Engineer: The target is a DUF192 domain-containing protein from unclassified Candidatus Micrarchaeota: MAKILLNNKRIIAKDALIAKTFLQKMRGLMFRRKAVPIWFEFLWERRWAIHSFFVPFPFDAVFVDAEGRVVDAAERIMPFTMRITPKKSCKFLLELPAGSVGKFKIRKGDNISVLL

The starting design is a 66-residue minibinder: MRKYVRLFLRLQREKVRARGRTFSREDMEAAIARVEGFAADLERDGEPAGDVRELIRLLKEELAAQ

Where do they meet?

Analyst: At a largely hydrophobic site, formed by the target's loop residues Phe31, His51, Phe53, Phe54, Pro56, Pro79, Phe80 and Met82 and its helical residues Phe22 and Met26. All structures and outcomes here are computed predictions, untested by experiment.

Engineer: The binder's Leu7, in helix 1, rests against target Pro56 and Phe80. What happens to binding if we go with Leu7Val?

Analyst: Predicted binding gets weaker. The design has no reliable placement on the target, so its contacts are unknown. Valine is shorter and less suited to a helix, and may fail to reach those rings.

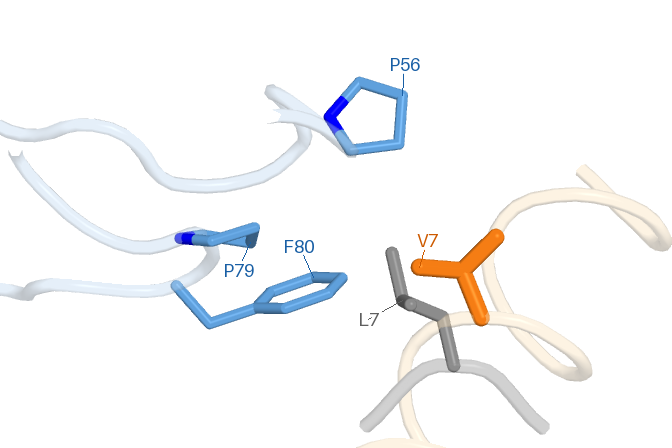
Leu7Val beside target Pro56, Pro79 and Phe80, with the old side chain gray, the new one orange and target residues blue. In every panel, a dashed line is a polar contact in that particular model; the text follows the consensus of the predictions, so the two can differ.

Engineer: Glu14, also in helix 1, has no consistent contact with the target. Would Glu14Gln be preferred over the starting design?

Analyst: Yes, it is predicted to bind better, and it becomes the template, the design on which further replacements are made. Glutamine removes a negative charge but forms no steady contact either, so the contacts don't explain the gain.

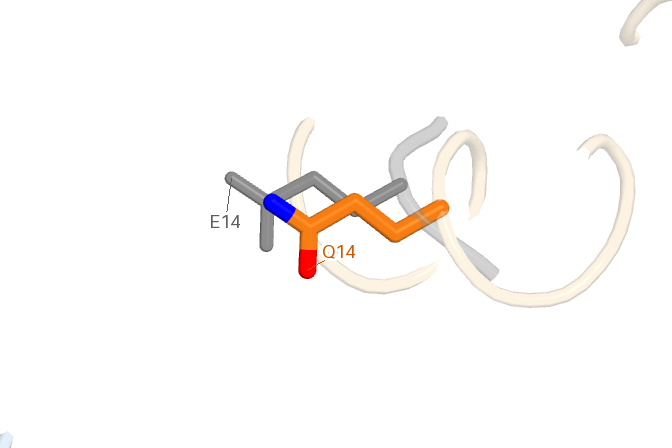
Glu14Gln, with no target residue near enough to draw.

Engineer: Phe38, in helix 2, sits against target His51, Phe53 and Met82. Where does Phe38Arg land relative to the template?

Analyst: Below it in predicted binding, with an uncertain pose. A flexible, charged side chain is probably a poor substitute for a phenyl ring among these mostly nonpolar neighbours.

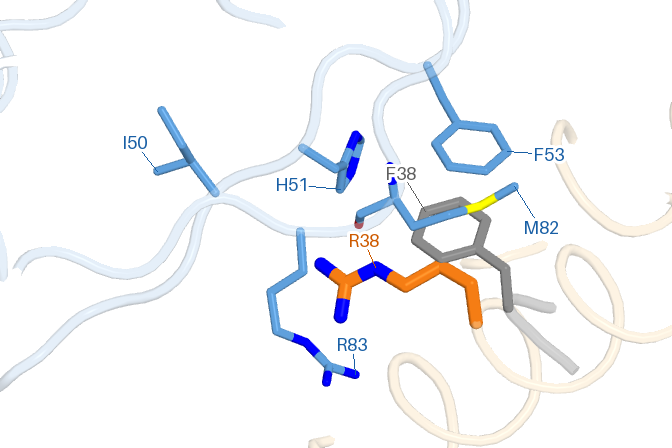
Phe38Arg with target Ile50, His51, Phe53, Met82 and Arg83.

Engineer: Val52, in helix 3, touches target Phe53. Is Val52Ala predicted to strengthen or weaken binding?

Analyst: It is predicted to weaken it. No dependable bound arrangement emerges. Trimming two methyl groups may leave a gap beside the target's ring.

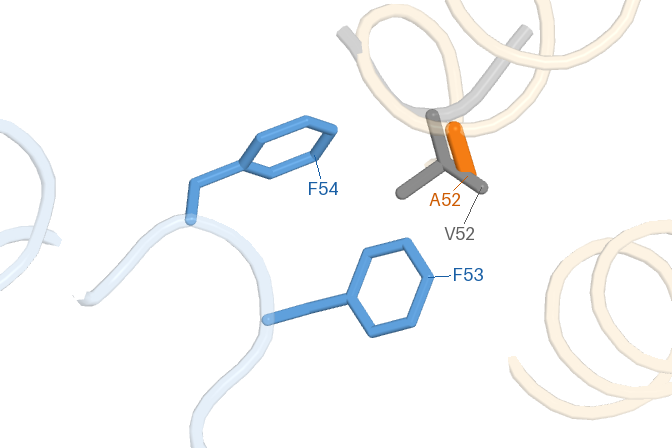
Val52Ala near target Phe53 and Phe54.

Engineer: Tyr4, in helix 1, meets target Phe31, Phe54, Pro56 and Phe80, while Glu47, in a binder loop, meets target Met26. How does Tyr4Leu + Glu47Lys affect the bound state?

Analyst: The modelled bound state is greatly destabilised, and the binder's position is unclear. Losing a ring in an aromatic cluster could be responsible, but so could reversing the loop residue's charge.

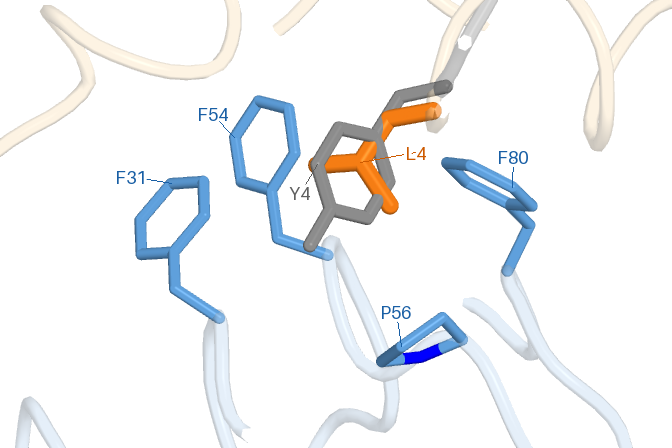
Tyr4Leu among target Phe31, Phe54, Pro56 and Phe80.

Engineer: What happens with Tyr4Phe alone, in that same cluster?

Analyst: Predicted binding is roughly unchanged, and the template keeps tyrosine. Phenylalanine touches the same target residues, which suggests that the ring does the packing and the hydroxyl adds little.

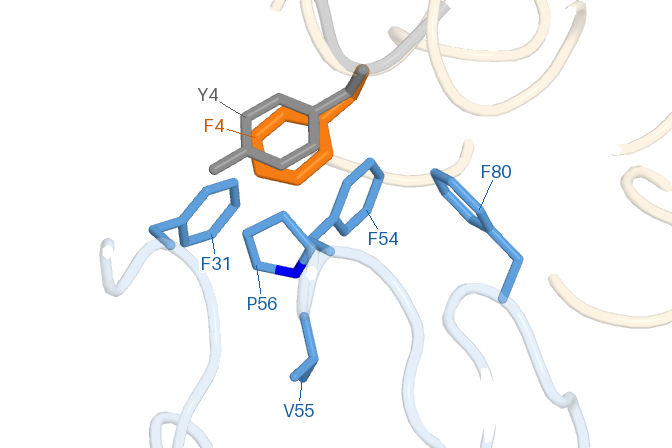
Tyr4Phe with target Phe31, Phe54, Val55, Pro56 and Phe80.

Engineer: Leu11, in helix 1, leans on target Pro79. Where does Leu11Lys land against the template?

Analyst: Far below it in the predictions, without a trustworthy pose. Lysine probably brings a charge to a nonpolar contact, where shedding its surrounding water would be costly.

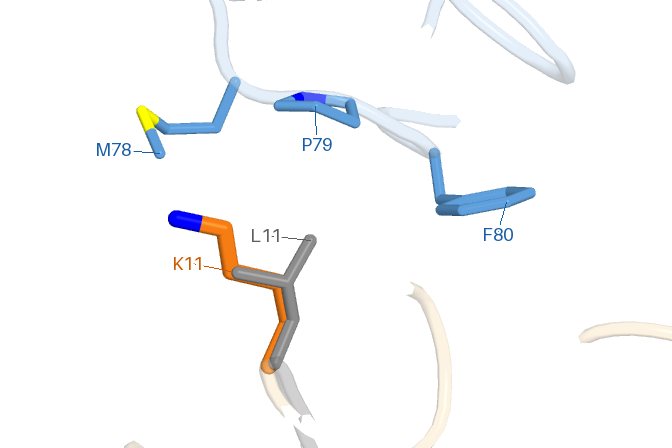
Leu11Lys laid onto the template's pose, near target Met78, Pro79 and Phe80.

Engineer: Arg34, in helix 2, only grazes target Met82. Would Arg34Leu be preferred for engaging the target?

Analyst: No, the template is predicted to bind far better. The design cannot be placed reliably, and so slight a contact hardly explains the loss. Arginine may help maintain the binder's own structure.

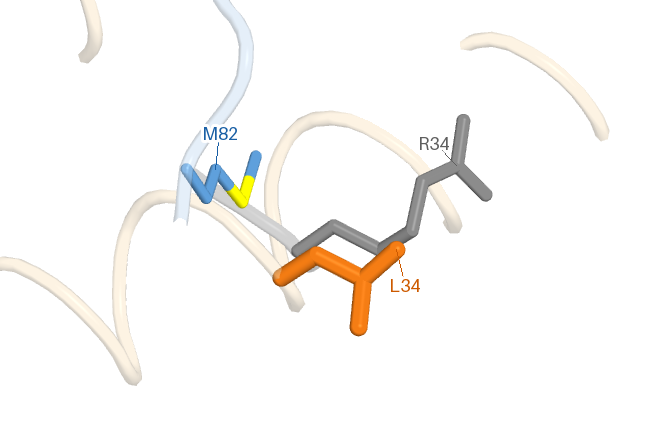
Arg34Leu overlaid on the template's pose, beside target Met82.

Engineer: The binder's loop residue Glu47 lies against target Met26. Is Glu47Thr expected to strengthen or weaken binding?

Analyst: It is expected to strengthen it greatly, and Thr47 joins Gln14 in the template. Threonine still touches target Met26. A small, uncharged side chain may suit that nonpolar neighbour better, or may settle the loop; the contacts alone don't tell us.

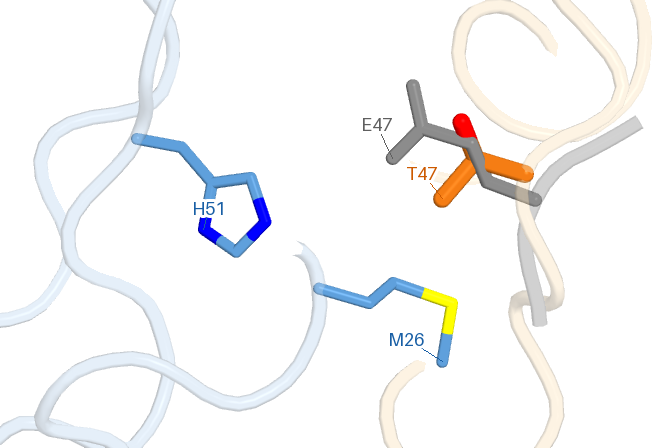
Glu47Thr with target Met26 and His51.

Engineer: In helix 3, Asp51 touches target Phe31 and Phe54, and Leu55 touches target Phe53 and Phe54. How would you characterise the impact of Asp51Leu + Leu55Phe on the bound state?

Analyst: The modelled bound state is stabilised, and both replacements carry forward. Each keeps its partners, and Phe55 also reaches target Phe80. Elsewhere, binder Arg34 settles against target Met82, while binder Thr47 leaves target Met26. Removing a charge beside phenyl rings and adding a ring among them both plausibly help, but neither can be credited alone.

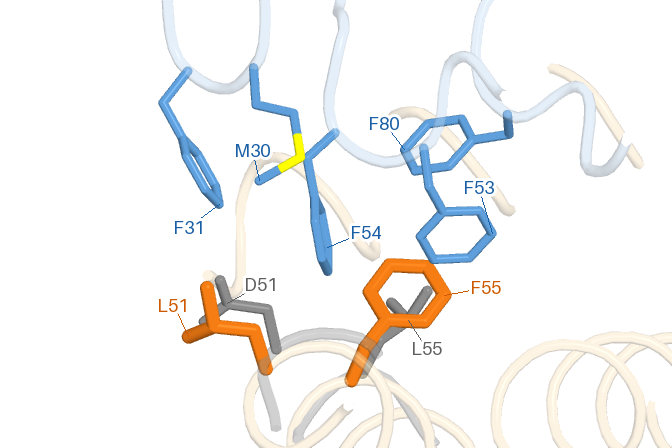
Asp51Leu + Leu55Phe among target Met30, Phe31, Phe53, Phe54 and Phe80.

Engineer: Tyr4 still occupies its aromatic cluster, and the binder's loop residue Pro48 rests on target Phe22 and Met26. What happens if we go with Tyr4Trp + Pro48Ala?

Analyst: Computed binding gets weaker. Tryptophan keeps tyrosine's partners, but Ala48 has no lasting target contact. Binder Thr47 regains target Met26, and binder Val52 loses target Phe54. The cost could come from losing proline's packing and rigidity, from the bulkier ring, or from both.

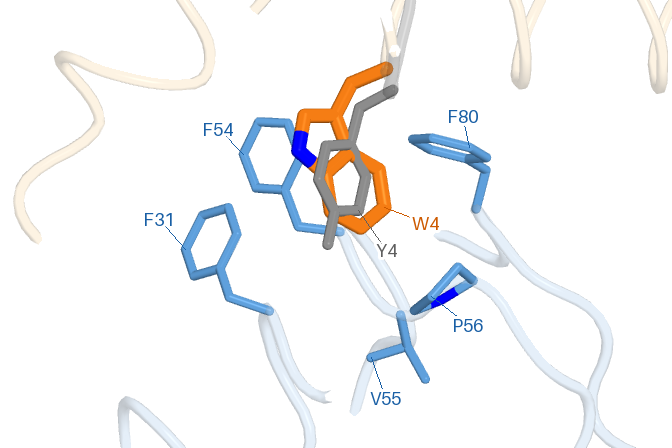
Tyr4Trp with target Phe31, Phe54, Val55, Pro56 and Phe80.

Engineer: Tyr4Met + Leu42Thr changes that same tyrosine along with a helix 2 leucine that brushes target His51. Would this design be preferred over the template?

Analyst: No, the template has much better predicted binding. Met4 still reaches target Phe31, Phe54, Pro56 and Phe80, while Thr42 makes no steady contact. Methionine may pack less snugly than a flat ring, and threonine may unsettle the helix, but their effects can't be separated.

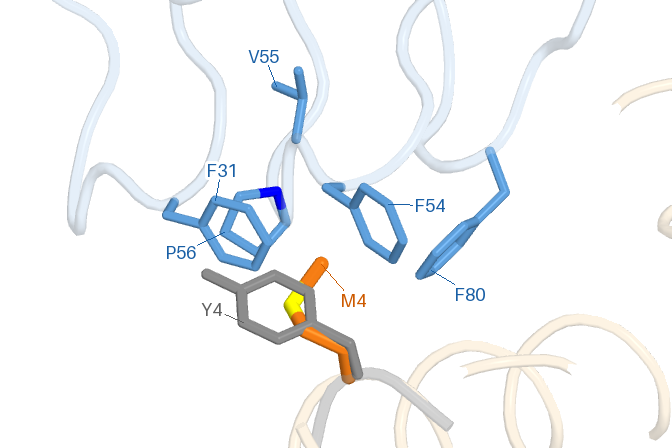
Tyr4Met beside target Phe31, Phe54, Val55, Pro56 and Phe80.

Engineer: Binder Leu7 remains against target Pro56 and Phe80. Where does Leu7Trp land?

Analyst: Far below the template in predicted binding. Tryptophan keeps both partners, but binder Leu11 shifts from target Pro79 to Phe80, hinting that the extra bulk displaces the helix. Since the smaller valine also loses ground, this position seems to need leucine's size and shape.

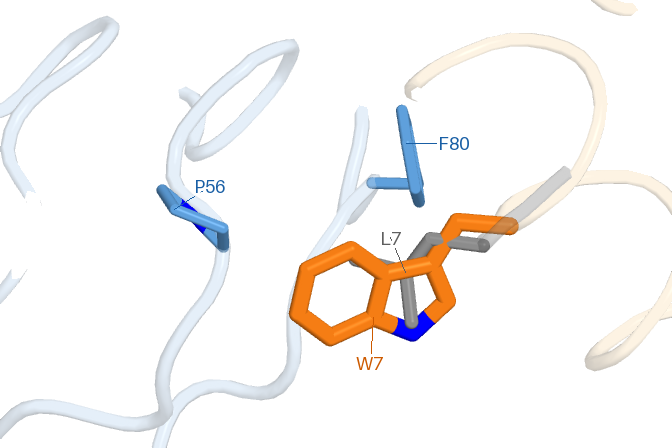
Leu7Trp against target Pro56 and Phe80.

Engineer: Binder Leu42 has just that glancing contact with target His51. Is Leu42His predicted to strengthen or weaken binding?

Analyst: It is predicted to weaken it. Histidine only skims target His51 and Met82, although binder Leu7 picks up target Pro79. Such light contacts may not repay the loss of a nonpolar side chain that favors a helix.

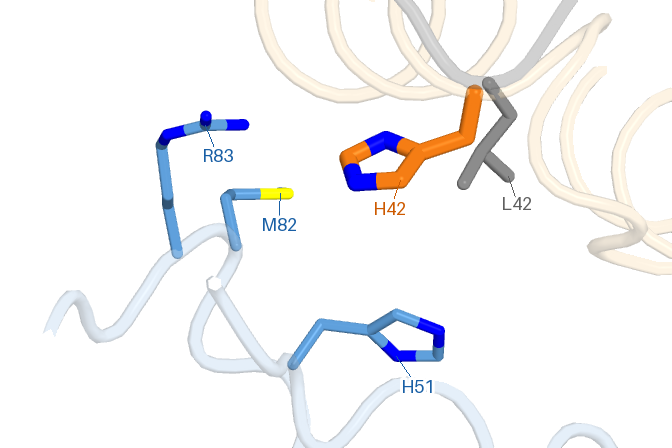
Leu42His near target His51, Met82 and Arg83.

Engineer: What does Tyr4Arg do to the bound state, given the tyrosine's contacts with target Phe31, Phe54, Pro56 and Phe80?

Analyst: It is predicted to destabilise it severely. Arginine keeps target Phe54 and Pro56 but loses Phe31 and Phe80, and binder Leu11 trades target Pro79 for Phe80. A slender, charged side chain apparently cannot fill this hydrophobic space as the ring does.

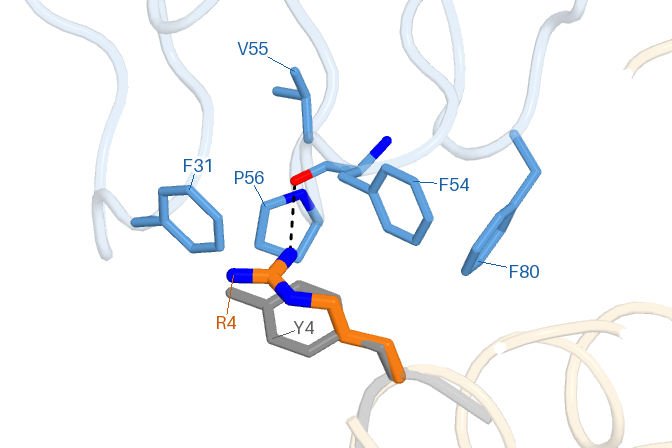
Tyr4Arg among target Phe31, Phe54, Val55, Pro56 and Phe80.

Engineer: Binder Phe38 still contacts target His51, Phe53 and Met82. What happens to binding with Phe38Met?

Analyst: It gets much weaker in the prediction, even though methionine touches the same residues. Being hydrophobic seems insufficient here, and the flat, rigid shape of the phenyl ring probably matters.

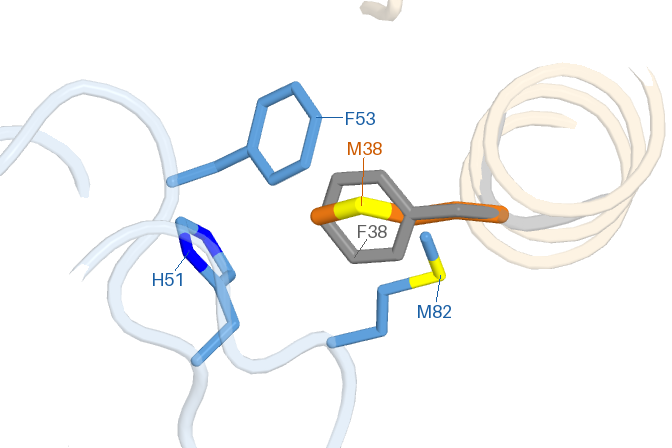
Phe38Met with target His51, Phe53 and Met82.

Engineer: Phe55, in helix 3, nestles against target Phe53, Phe54 and Phe80. Would Phe55Pro be preferred over the template?

Analyst: No, the template is expected to bind far better. The design finds no convincing position on the target. Proline removes the aromatic surface and lacks the backbone hydrogen bond donor that a helix needs, so it probably distorts helix 3 too.

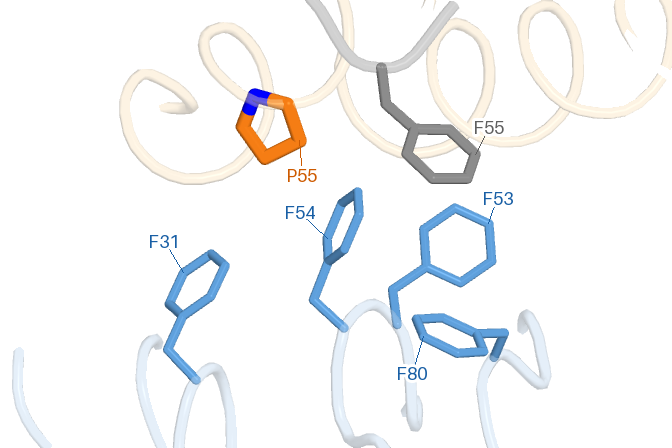
Phe55Pro near target Phe31, Phe53, Phe54 and Phe80.

Engineer: Where does Phe38Trp land, with a larger ring replacing the one against target His51, Phe53 and Met82?

Analyst: Far below the template in computed binding. Tryptophan keeps those partners and adds a hydrogen bond to the backbone of target Met82. However, binder Arg34 loses target Met82, and binder Val52 loses target Phe53. The larger ring may push its neighbours away, costing more than the hydrogen bond returns.

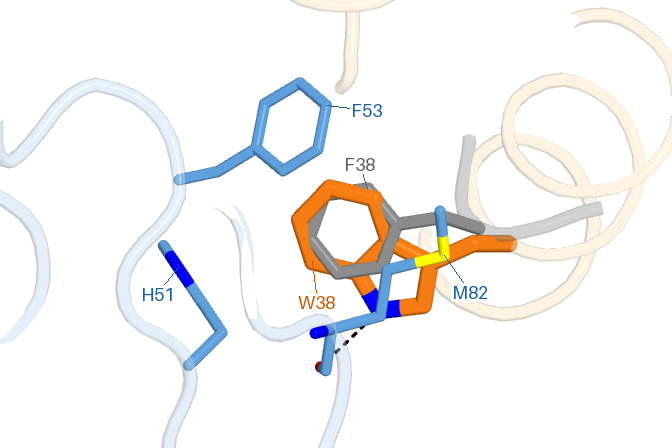
Phe38Trp beside target His51, Phe53 and Met82.

Engineer: Which design is best overall?

Analyst: The one carrying Glu14Gln + Glu47Thr + Asp51Leu + Leu55Phe. It is predicted to bind far better than the start, and its interface is modelled with confidence. Its sequence is: MRKYVRLFLRLQRQKVRARGRTFSREDMEAAIARVEGFAADLERDGTPAGLVREFIRLLKEELAAQ

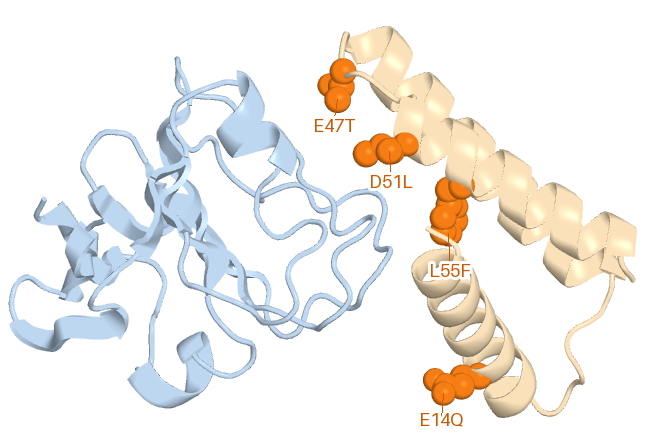
The whole final complex, with the target pale blue, the binder pale orange and side chains that differ from the start as orange spheres.

Engineer: So what does this target want from a binder?

Analyst: The predictions favor a closely fitted nonpolar face over the target's Phe31, Phe53, Phe54 and Phe80. On the binder, that means tyrosine or phenylalanine at position 4, phenylalanine at 38, leucine at 7 and 11, and valine at 52, with Leu51 and Phe55 supported as a pair. Around that face, they favor uncharged Thr47 and Gln14 over glutamate, and keeping Arg34 and Leu42. Binder Pro48 covers target Phe22 and Met26, though its own contribution is not isolated.

They argue against positive charge at binder positions 4, 11 and 38, tryptophan at 7 and 38, smaller side chains at 7 and 52, and proline at 55. Touching the same target residues is no guarantee: methionine and tryptophan at 38 both keep phenylalanine's partners and still lose heavily in predicted binding, so size and shape appear to count alongside hydrophobicity.